The target is a type II toxin-antitoxin system MqsA family antitoxin from Leptospira.

Target sequence: MKEKVWKDCPSCGSRDSMQYKKKQKFTAKVHGSDETVNVTDLDGYFCSVCGEGIYTRQSQAKINEEVARVKAIIASKEVTVSEVIKVEELTGLLKTTRQNIHSMMKTGKLPYVIVSGEMKPYRATLTKARELVKKSKVRSLISH

Starting minibinder sequence: EKVELIFYIPVDGKKKKVEFEADDDLDDDAYDRSMELYEELAEAVRENPDLRKASRRLFRKLRRQVQQ

Modelled complex:
């Protein structure tokens, strides 16, 4: 789909300072951990004055997926097998498919753990899903 | 849960409160919403350079929410 073209920097306000760049990198430390996120081959608009950047939709999705994966690795060190739940607990709660639950985990909308190389939902996944259900109900009531 | 992001801008010697509501959901709508908020921010800072420090803080906060 059509991507927004950036000219002026939303961070520092410099006019016509946003430059499209390819093959950029994203590096971040996960809060409360020594683990880092490293993503390469990213495209976006970057300010020539202050250096702040806005990634394309596709590149931001790559970042979000890797952040979710690193958080899952961290969680896997702390979570016991007894905390793993069945996907069916989520499909019923969120009124959606198994495929969509896996997509939500992959993209960072629901936390997960890694068990034998596979994404698995766990206790925190269910907690987040309940929060999403409550948020949806509140929005429906407000939108009168 | 919605996150409110608040900053103040000077208007005729008074501080006016500006609120942005940010969605903590990470779907395609969240990305489009963030792009709209970034554009509003760029316009605000362009029109009033005194907002630059507050704008930088808000931009980083919005970007972090997109990236988690």
């Amino acid at each position: 789909m059509k991507e927004k073209v950036w000219k002026d920097c939303p961070s520092c306000g410099s006019r016509d300072s946003m430059q499209y760049k390819k093959k950029q990198k994203f590096t971040a430390k996960v809060h409360g951990s020594d683990e880092t996120v490293n993503v390469t081959d990213l495209d976006g608009y970057f300010c020539s004055v202050c250096g702040e950047g806005i990634y394309t939709r596709q590149s931001q999705a790559k970042i979000n997926e890797e952040v979710a994966r690193v958080k899952a690795i961290i969680a896997s060190k702390e979570v016991t097998v007894s905390e793993v739940i069945k996907v069916e607990e989520l499909t019923g709660l969120l009124k959606t498919t198994r495929q969509n639950i896996h997509s939500m985990m992959k993209t960072g909308k629901l936390p997960y753990v890694i068990v034998s190389g596979e994404m698995k939902p766990y206790r925190a996944t269910l907690t987040k899903a309940r929060e999403l259900v409550k948020k949806s109900k509140v929005r429906s009531l407000i939108s009168h | 849960e919605k996150v409110e992001l608040i900053f103040y801008i000077p208007v005729d010697g008074k501080k006016k409160k500006v609120e942005f509501e940010a969605d903590d959901d990470l779907d395609d709508d969240a990305y489009d919403r963030s792009m709209e908020l970034y554009e509003e921010l760029a316009e605000a800072v362009r029109e009033n350079p005194d907002l630059r420090k507050a704008s930088r803080r808000l931009f980083r906060k919005l970007r972090r929410q997109v990236q988690q």

None of these binders has been made or tested, so all structures and binding effects are predictions.

The first step changes the binder's aspartate 28 to leucine, and predicted affinity stays about the same. In its loop, Asp28 makes a salt bridge and a backbone hydrogen bond with target Arg57, whereas leucine lies against target Arg57, Gln60 and Ala61. That packing, along with new salt bridges elsewhere, may offset the lost polar contacts. The starting design remains the template, the design on which the next step builds.

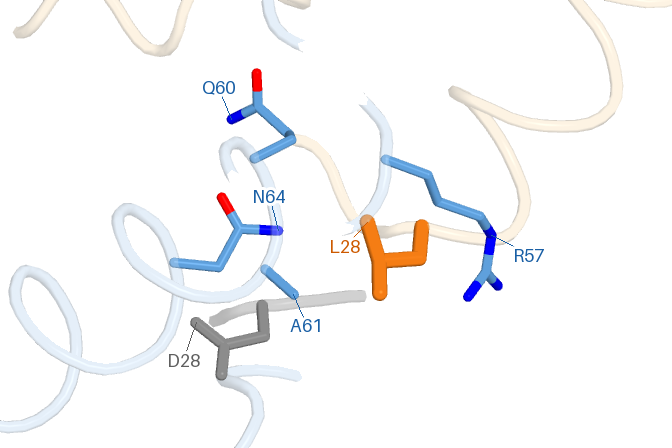
Aspartate 28 to leucine, with the old side chain overlaid in gray, the new one in orange, and target Arg57, Gln60, Ala61 and Asn64 in blue. In every panel, a dashed line is a polar contact in that particular model; a bond that most other predictions lack is treated as absent in the text.

Changing glutamate 1 to glutamine, alanine 42 to asparagine and arginine 56 to tryptophan is expected to reduce affinity. In the template, Ala42 in the first helix rests on target Pro10, while Glu1 and Arg56 only graze the target. The variant has no reliable bound model. A polar asparagine may suit the proline ring poorly, but the replacements cannot be judged separately.

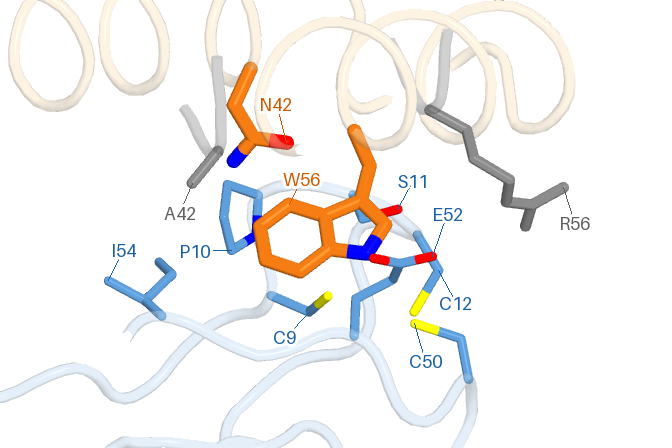
Arginine 56 to tryptophan and alanine 42 to asparagine, overlaid on the template's pose near target Pro10, Ser11 and Cys12.

With leucine 41 to methionine and serine 55 to glycine, the design ranks higher. Leu41, in the first helix, hardly reaches target Pro10, but the longer methionine packs against it. In the second helix, glycine gives up the serine's hydrogen bond to that proline's backbone, and neighboring Arg56 gains a salt bridge to target Glu52. Better nonpolar coverage of the proline is one plausible explanation. Both replacements enter the template.

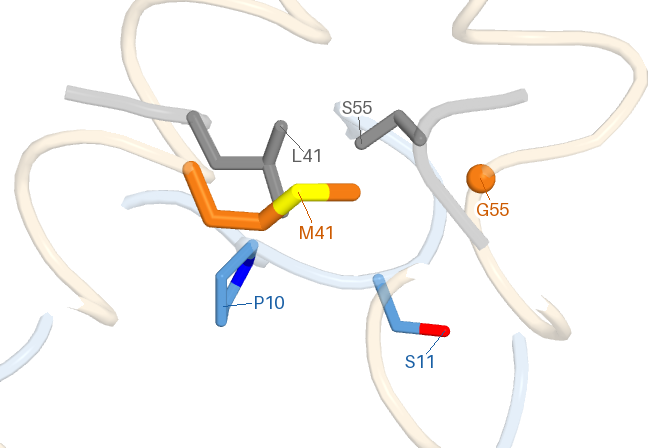
Serine 55 to glycine and leucine 41 to methionine, beside target Pro10 and Ser11.

Next comes arginine 56 to tyrosine, and predicted affinity falls sharply. The binder's Arg56 makes a main-chain hydrogen bond with target Ser11 and pairs with target Glu52. The variant cannot be placed with confidence, but since tryptophan here was also part of a losing step, the site seems to prefer a flexible, positive side chain to a bulky ring.

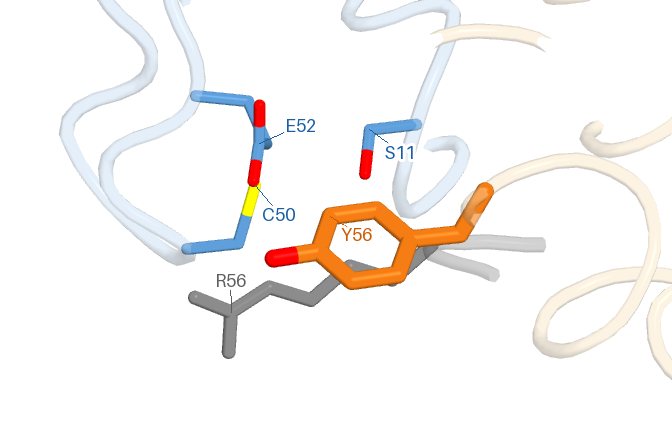
Arginine 56 to tyrosine, overlaid on the template's pose with target Ser11, Cys50 and Glu52.

Taking glutamate 39 to leucine is expected to reduce affinity greatly. Glu39 reaches from the first helix to form a salt bridge with target Lys4. Leucine cannot offer that charge, and no convincing complex emerges, which suggests that the pairing helps position the helix.

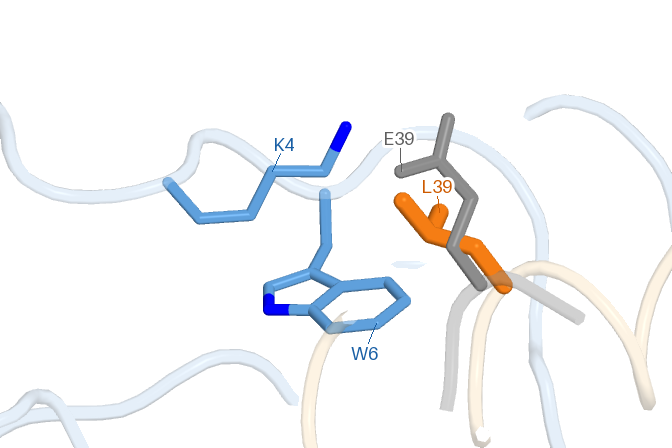
Glutamate 39 to leucine, next to target Lys4 and Trp6.

Returning methionine 41 to leucine ranks lower. The side chain once again only skims target Pro10, and renewed contacts between binder Arg52 and target Cys12 apparently do not compensate. Because Gly55 stays in place, this step shows that methionine itself helps in this setting, and the template keeps it.

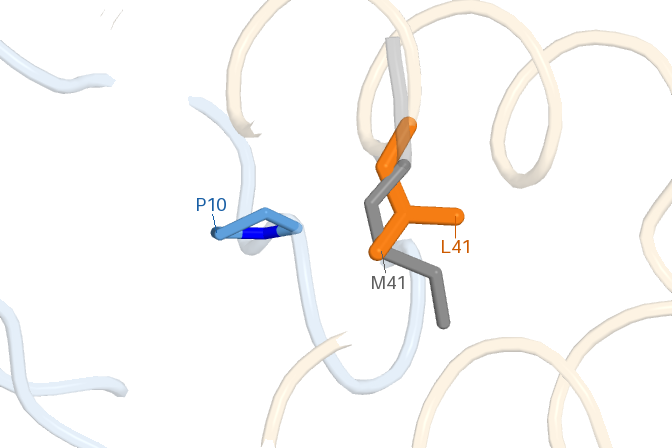
Methionine 41 to leucine, beside target Pro10.

The next step combines aspartate 29 to tyrosine, methionine 41 to serine and glutamine 68 to asparagine, and predicted affinity drops steeply. The template's loop residue Asp29 pairs with target Arg57, its Met41 covers target Pro10, and its terminal Gln68 just brushes target Gly108 and Lys109. The variant's binding mode is uncertain, though losing the charge pair and the nonpolar cover seems more likely to matter than shortening the terminal side chain.

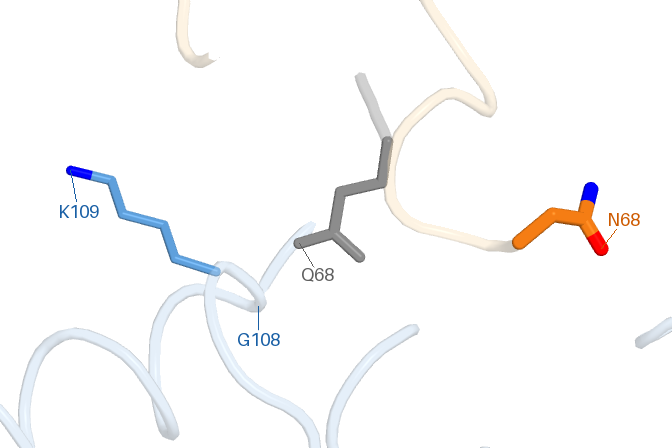
Glutamine 68 to asparagine, overlaid on the template's pose near target Gly108 and Lys109.

Together, glutamate 1 to alanine, arginine 46 to glutamine and phenylalanine 59 to tyrosine rank far lower. In the template, Glu1 touches target Arg139 and Ser143, and Arg46 in the first helix pairs with target Asp8 despite the like charge of target Arg15 nearby. Phe59, in the second helix, sits on target Pro10, Ser11, Glu52 and Ile54. Any of these sites could account for the loss, and there is no dependable pose to tell them apart.

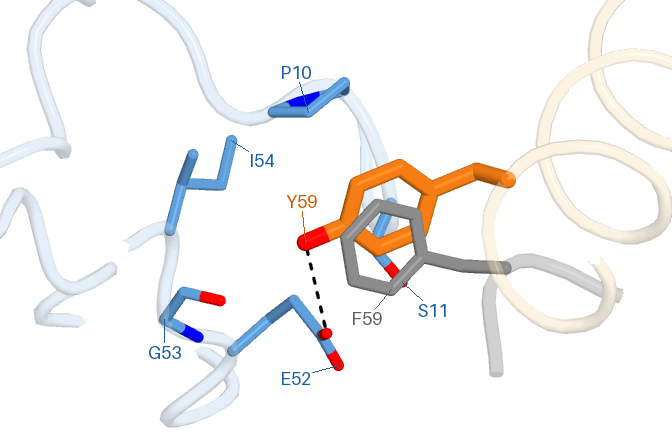
Phenylalanine 59 to tyrosine, among target Pro10, Ser11, Glu52, Gly53 and Ile54.

Changing alanine 42 to isoleucine brings a large fall in predicted affinity. The small alanine fits against target Pro10, while the isoleucine variant finds no well-defined placement. Isoleucine branches right beside the backbone, so its shape may crowd this contact or sit awkwardly in the helix, even though it is nonpolar.

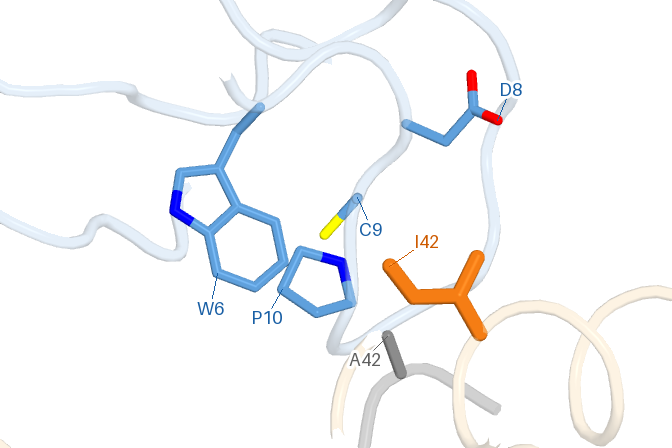
Alanine 42 to isoleucine, near target Trp6, Asp8, Cys9 and Pro10.

A step with aspartate 25 to tyrosine, tyrosine 31 to histidine and arginine 63 to alanine also ranks far lower. The template's Tyr31, early in the first helix, hydrogen bonds to the backbone of target Tyr55 and Arg57 and lies against target Thr56, Arg57 and Gln60. Its Arg63 pairs with target Glu52, and its loop residue Asp25 touches target Arg139. Histidine has a shorter reach than tyrosine and alanine has no charge, but without a trustworthy model these are only possible causes.

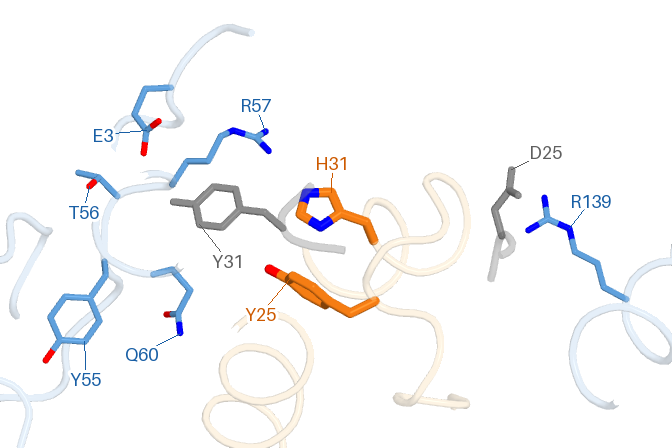
Tyrosine 31 to histidine and aspartate 25 to tyrosine, overlaid on the template's pose near target Tyr55, Arg57, Gln60 and Arg139.

With methionine 35 to valine, arginine 56 to lysine and glutamine 67 to phenylalanine, predicted affinity rises. In the first helix, Met35 contacts target Trp6 and Ile54, whereas valine contacts target Lys4 and Trp6. Lys56 keeps the main-chain bond to target Ser11 and, in this model, trades the salt bridge to target Glu52 for a hydrogen bond to the backbone of target Cys50. Near the end of the second helix, Phe67 lays its ring against target Gln60, which the glutamine scarcely reaches.

The binder also shifts, and its Tyr31 loses its hydrogen bonds to the target backbone. The gain cannot be assigned to one replacement, and all three join the template.

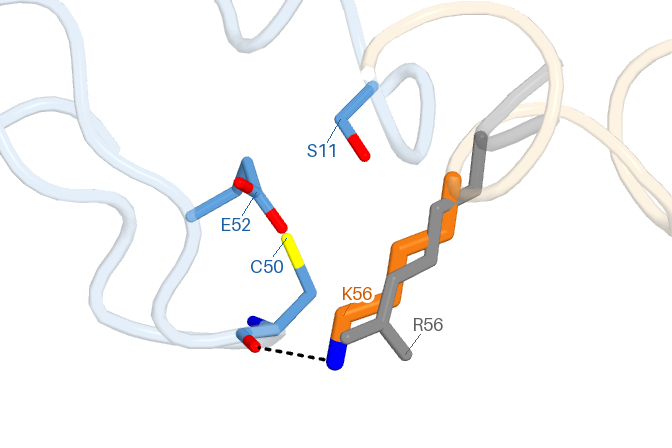
Arginine 56 to lysine, with target Ser11, Cys50 and Glu52.

Combining methionine 41 to leucine, alanine 42 to leucine and valine 45 to leucine is expected to enhance affinity. Leu41 holds on to target Pro10 but loses methionine's contact with target Ser11. Leu42 spans target Asp8 and Pro10, and Leu45 settles against target Cys12, where valine makes only glancing contact. Hydrogen bonds also appear between binder Asp28 and target Lys109, and between binder Tyr31 and the backbone of target Lys4.

Leu41 ranks lower when introduced alone, so its larger neighbors may now be making up the difference. Leucine also branches farther from the backbone than isoleucine and favors helices, which could explain why position 42 accepts it. All three leucines are carried forward.

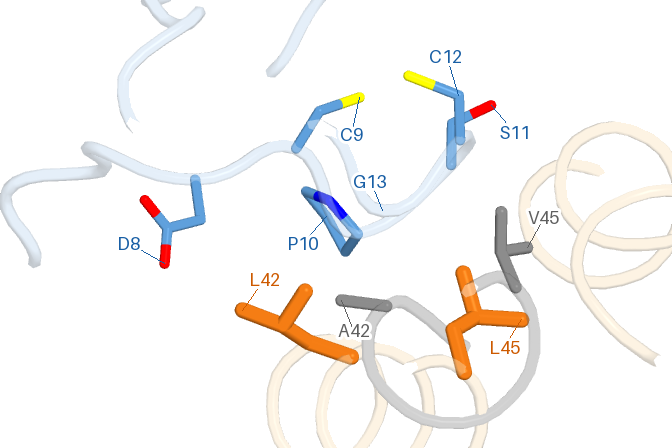
Valine 45 to leucine and alanine 42 to leucine, along the target loop from Asp8 to Gly13.

Changing proline 10 to glutamate ranks higher. The binder's own Pro10, in its first strand, has no lasting target contact, and glutamate only brushes target His144, so the contacts do not explain the gain. Removing proline restores a backbone NH and may allow a more regular strand. Glu10 becomes part of the template.

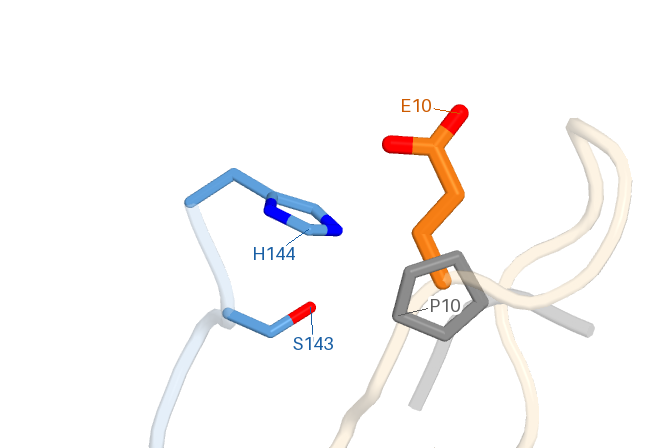
Binder proline 10 to glutamate, near target Ser143 and His144.

After glutamate 4 to glycine and isoleucine 6 to asparagine, predicted affinity falls a long way. Both lie in the first strand, where Glu4 lightly touches target Val138 and Arg139 and Ile6 shares a main-chain hydrogen bond with target Ser140. Neither new residue keeps a steady contact, and the binder moves. Glycine and asparagine are both poor strand formers, so they may loosen the pairing with the target's tail.

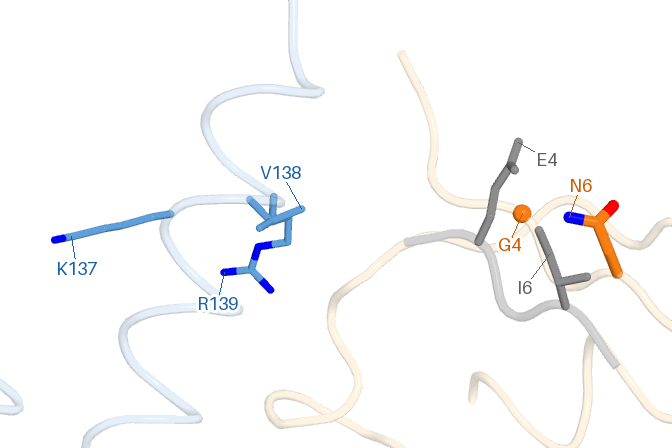
Isoleucine 6 to asparagine and glutamate 4 to glycine, beside target Lys137, Val138 and Arg139.

The replacement of phenylalanine 67 to arginine is expected to reduce affinity substantially. The ring's packing against target Gln60 gives way to faint contacts with target Phe26, Tyr55, Gln60 and Asn64. This patch appears to suit a flat, nonpolar surface better than a flexible charge with no acidic partner.

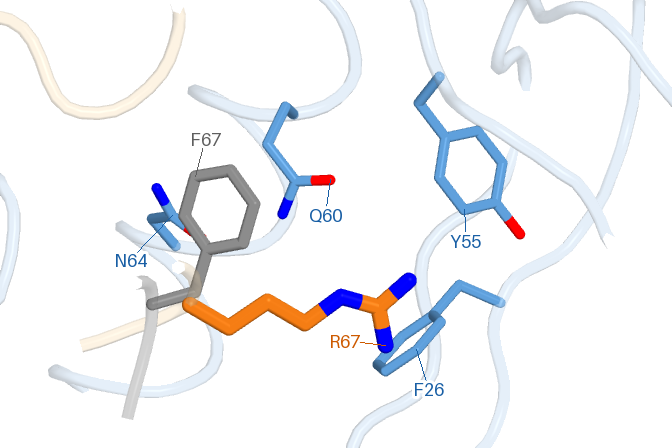
Phenylalanine 67 to arginine, with target Phe26, Tyr55, Gln60 and Asn64.

Taking isoleucine 6 to threonine lowers predicted affinity. The main-chain bond to target Ser140 disappears, as does the bond from binder Asp28 to target Lys109. Threonine keeps isoleucine's branching but is smaller and more polar. Taken with the asparagine variant, this suggests that nonpolar bulk here helps hold the backbone where it can meet the target.

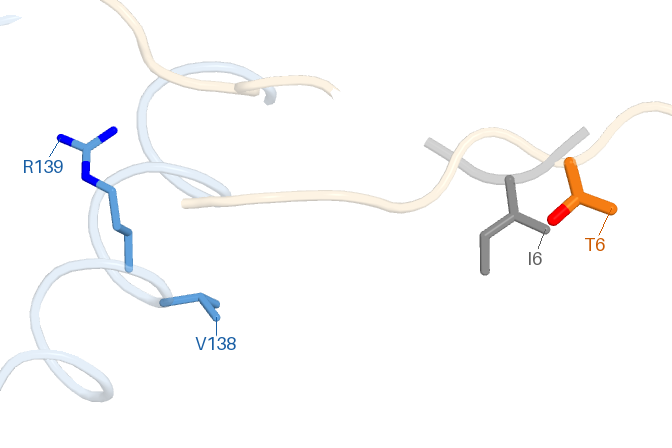
Isoleucine 6 to threonine, near target Val138 and Arg139.

With aspartate 29 to methionine, the design ranks far lower. The salt bridge to target Arg57 is lost, and methionine finds no stable partner. The binder shifts, its Leu26 leaving target Leu132 and its Asp28 releasing target Lys109, while its Tyr31 returns to earlier contacts. The acid probably anchors this loop, which also fits the earlier loss involving Tyr29.

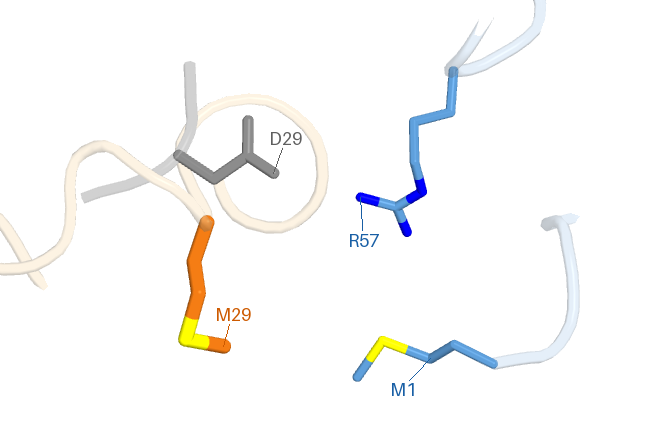
Aspartate 29 to methionine, with target Met1 and Arg57.

On its own, phenylalanine 59 to tyrosine makes predicted affinity fall sharply. Tyrosine still lies on target Pro10, Ser11, Glu52 and Ile54, and even adds a hydrogen bond to the backbone of target Gly53. However, the pose shifts, breaking the bonds from binder Lys56 to target Cys50 and from binder Asp28 to target Lys109. Making room for the hydroxyl and stripping away its water may cost more than the new bond returns.

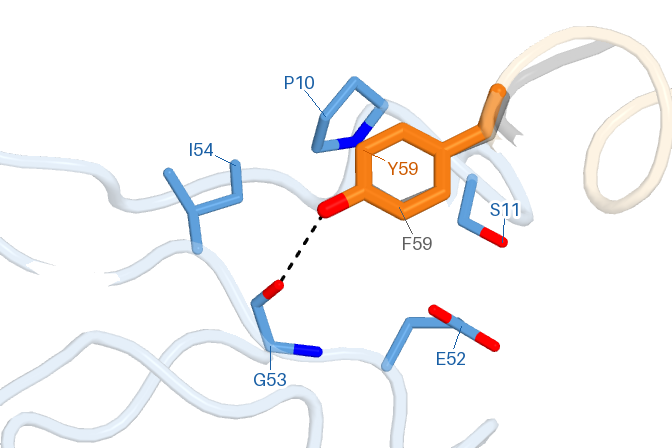
Phenylalanine 59 to tyrosine, beside target Pro10, Ser11, Glu52, Gly53 and Ile54.

The best design is therefore the template reached with proline 10 to glutamate, which also carries Val35, Leu42, Leu45, Gly55, Lys56 and Phe67. It ranks far higher than the start, and its interface is predicted with confidence.

Final sequence: EKVELIFYIEVDGKKKKVEFEADDDLDDDAYDRSVELYEELLEALRENPDLRKAGKRLFRKLRRQVFQ

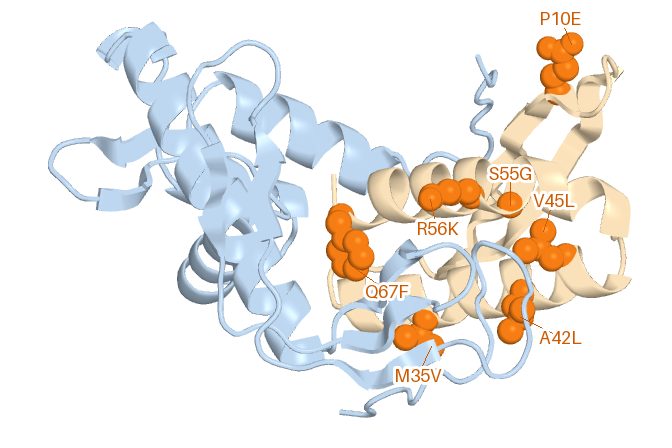
The whole final complex, with the target in pale blue, the binder in pale orange, and side chains that differ from the start as orange spheres.

The predictions favor a binder that covers the target's Trp6, Pro10, Cys12 and Ile54 with a largely nonpolar helical face. Here that means Val35, Tyr38, leucines at 41, 42 and 45 taken as a set, and phenylalanine at 59. Farther out, binder Phe67 rests on target Gln60 and binder Tyr31 on target Thr56 and Arg57.

Around this face, the models favor complementary charges: acids at binder 29 and 32 for target Arg57, glutamate at 39 for target Lys4, and arginine at 46 for target Asp8. Binder Lys56, Arg60 and Arg63 all pair with target Glu52 in the final model. Among the charged positions, single replacements support 29, 39 and 56 most directly. The first strand meets target Ser140 and Ser143 through the backbones of binder Ile6 and Tyr8, and it ranks best with isoleucine at 6 and glutamate in place of proline at 10.

The predictions argue against removing the acids at 29 or 39, and against a polar residue at 6, isoleucine at 42, an aromatic ring at 56, tyrosine at 59 or arginine at 67.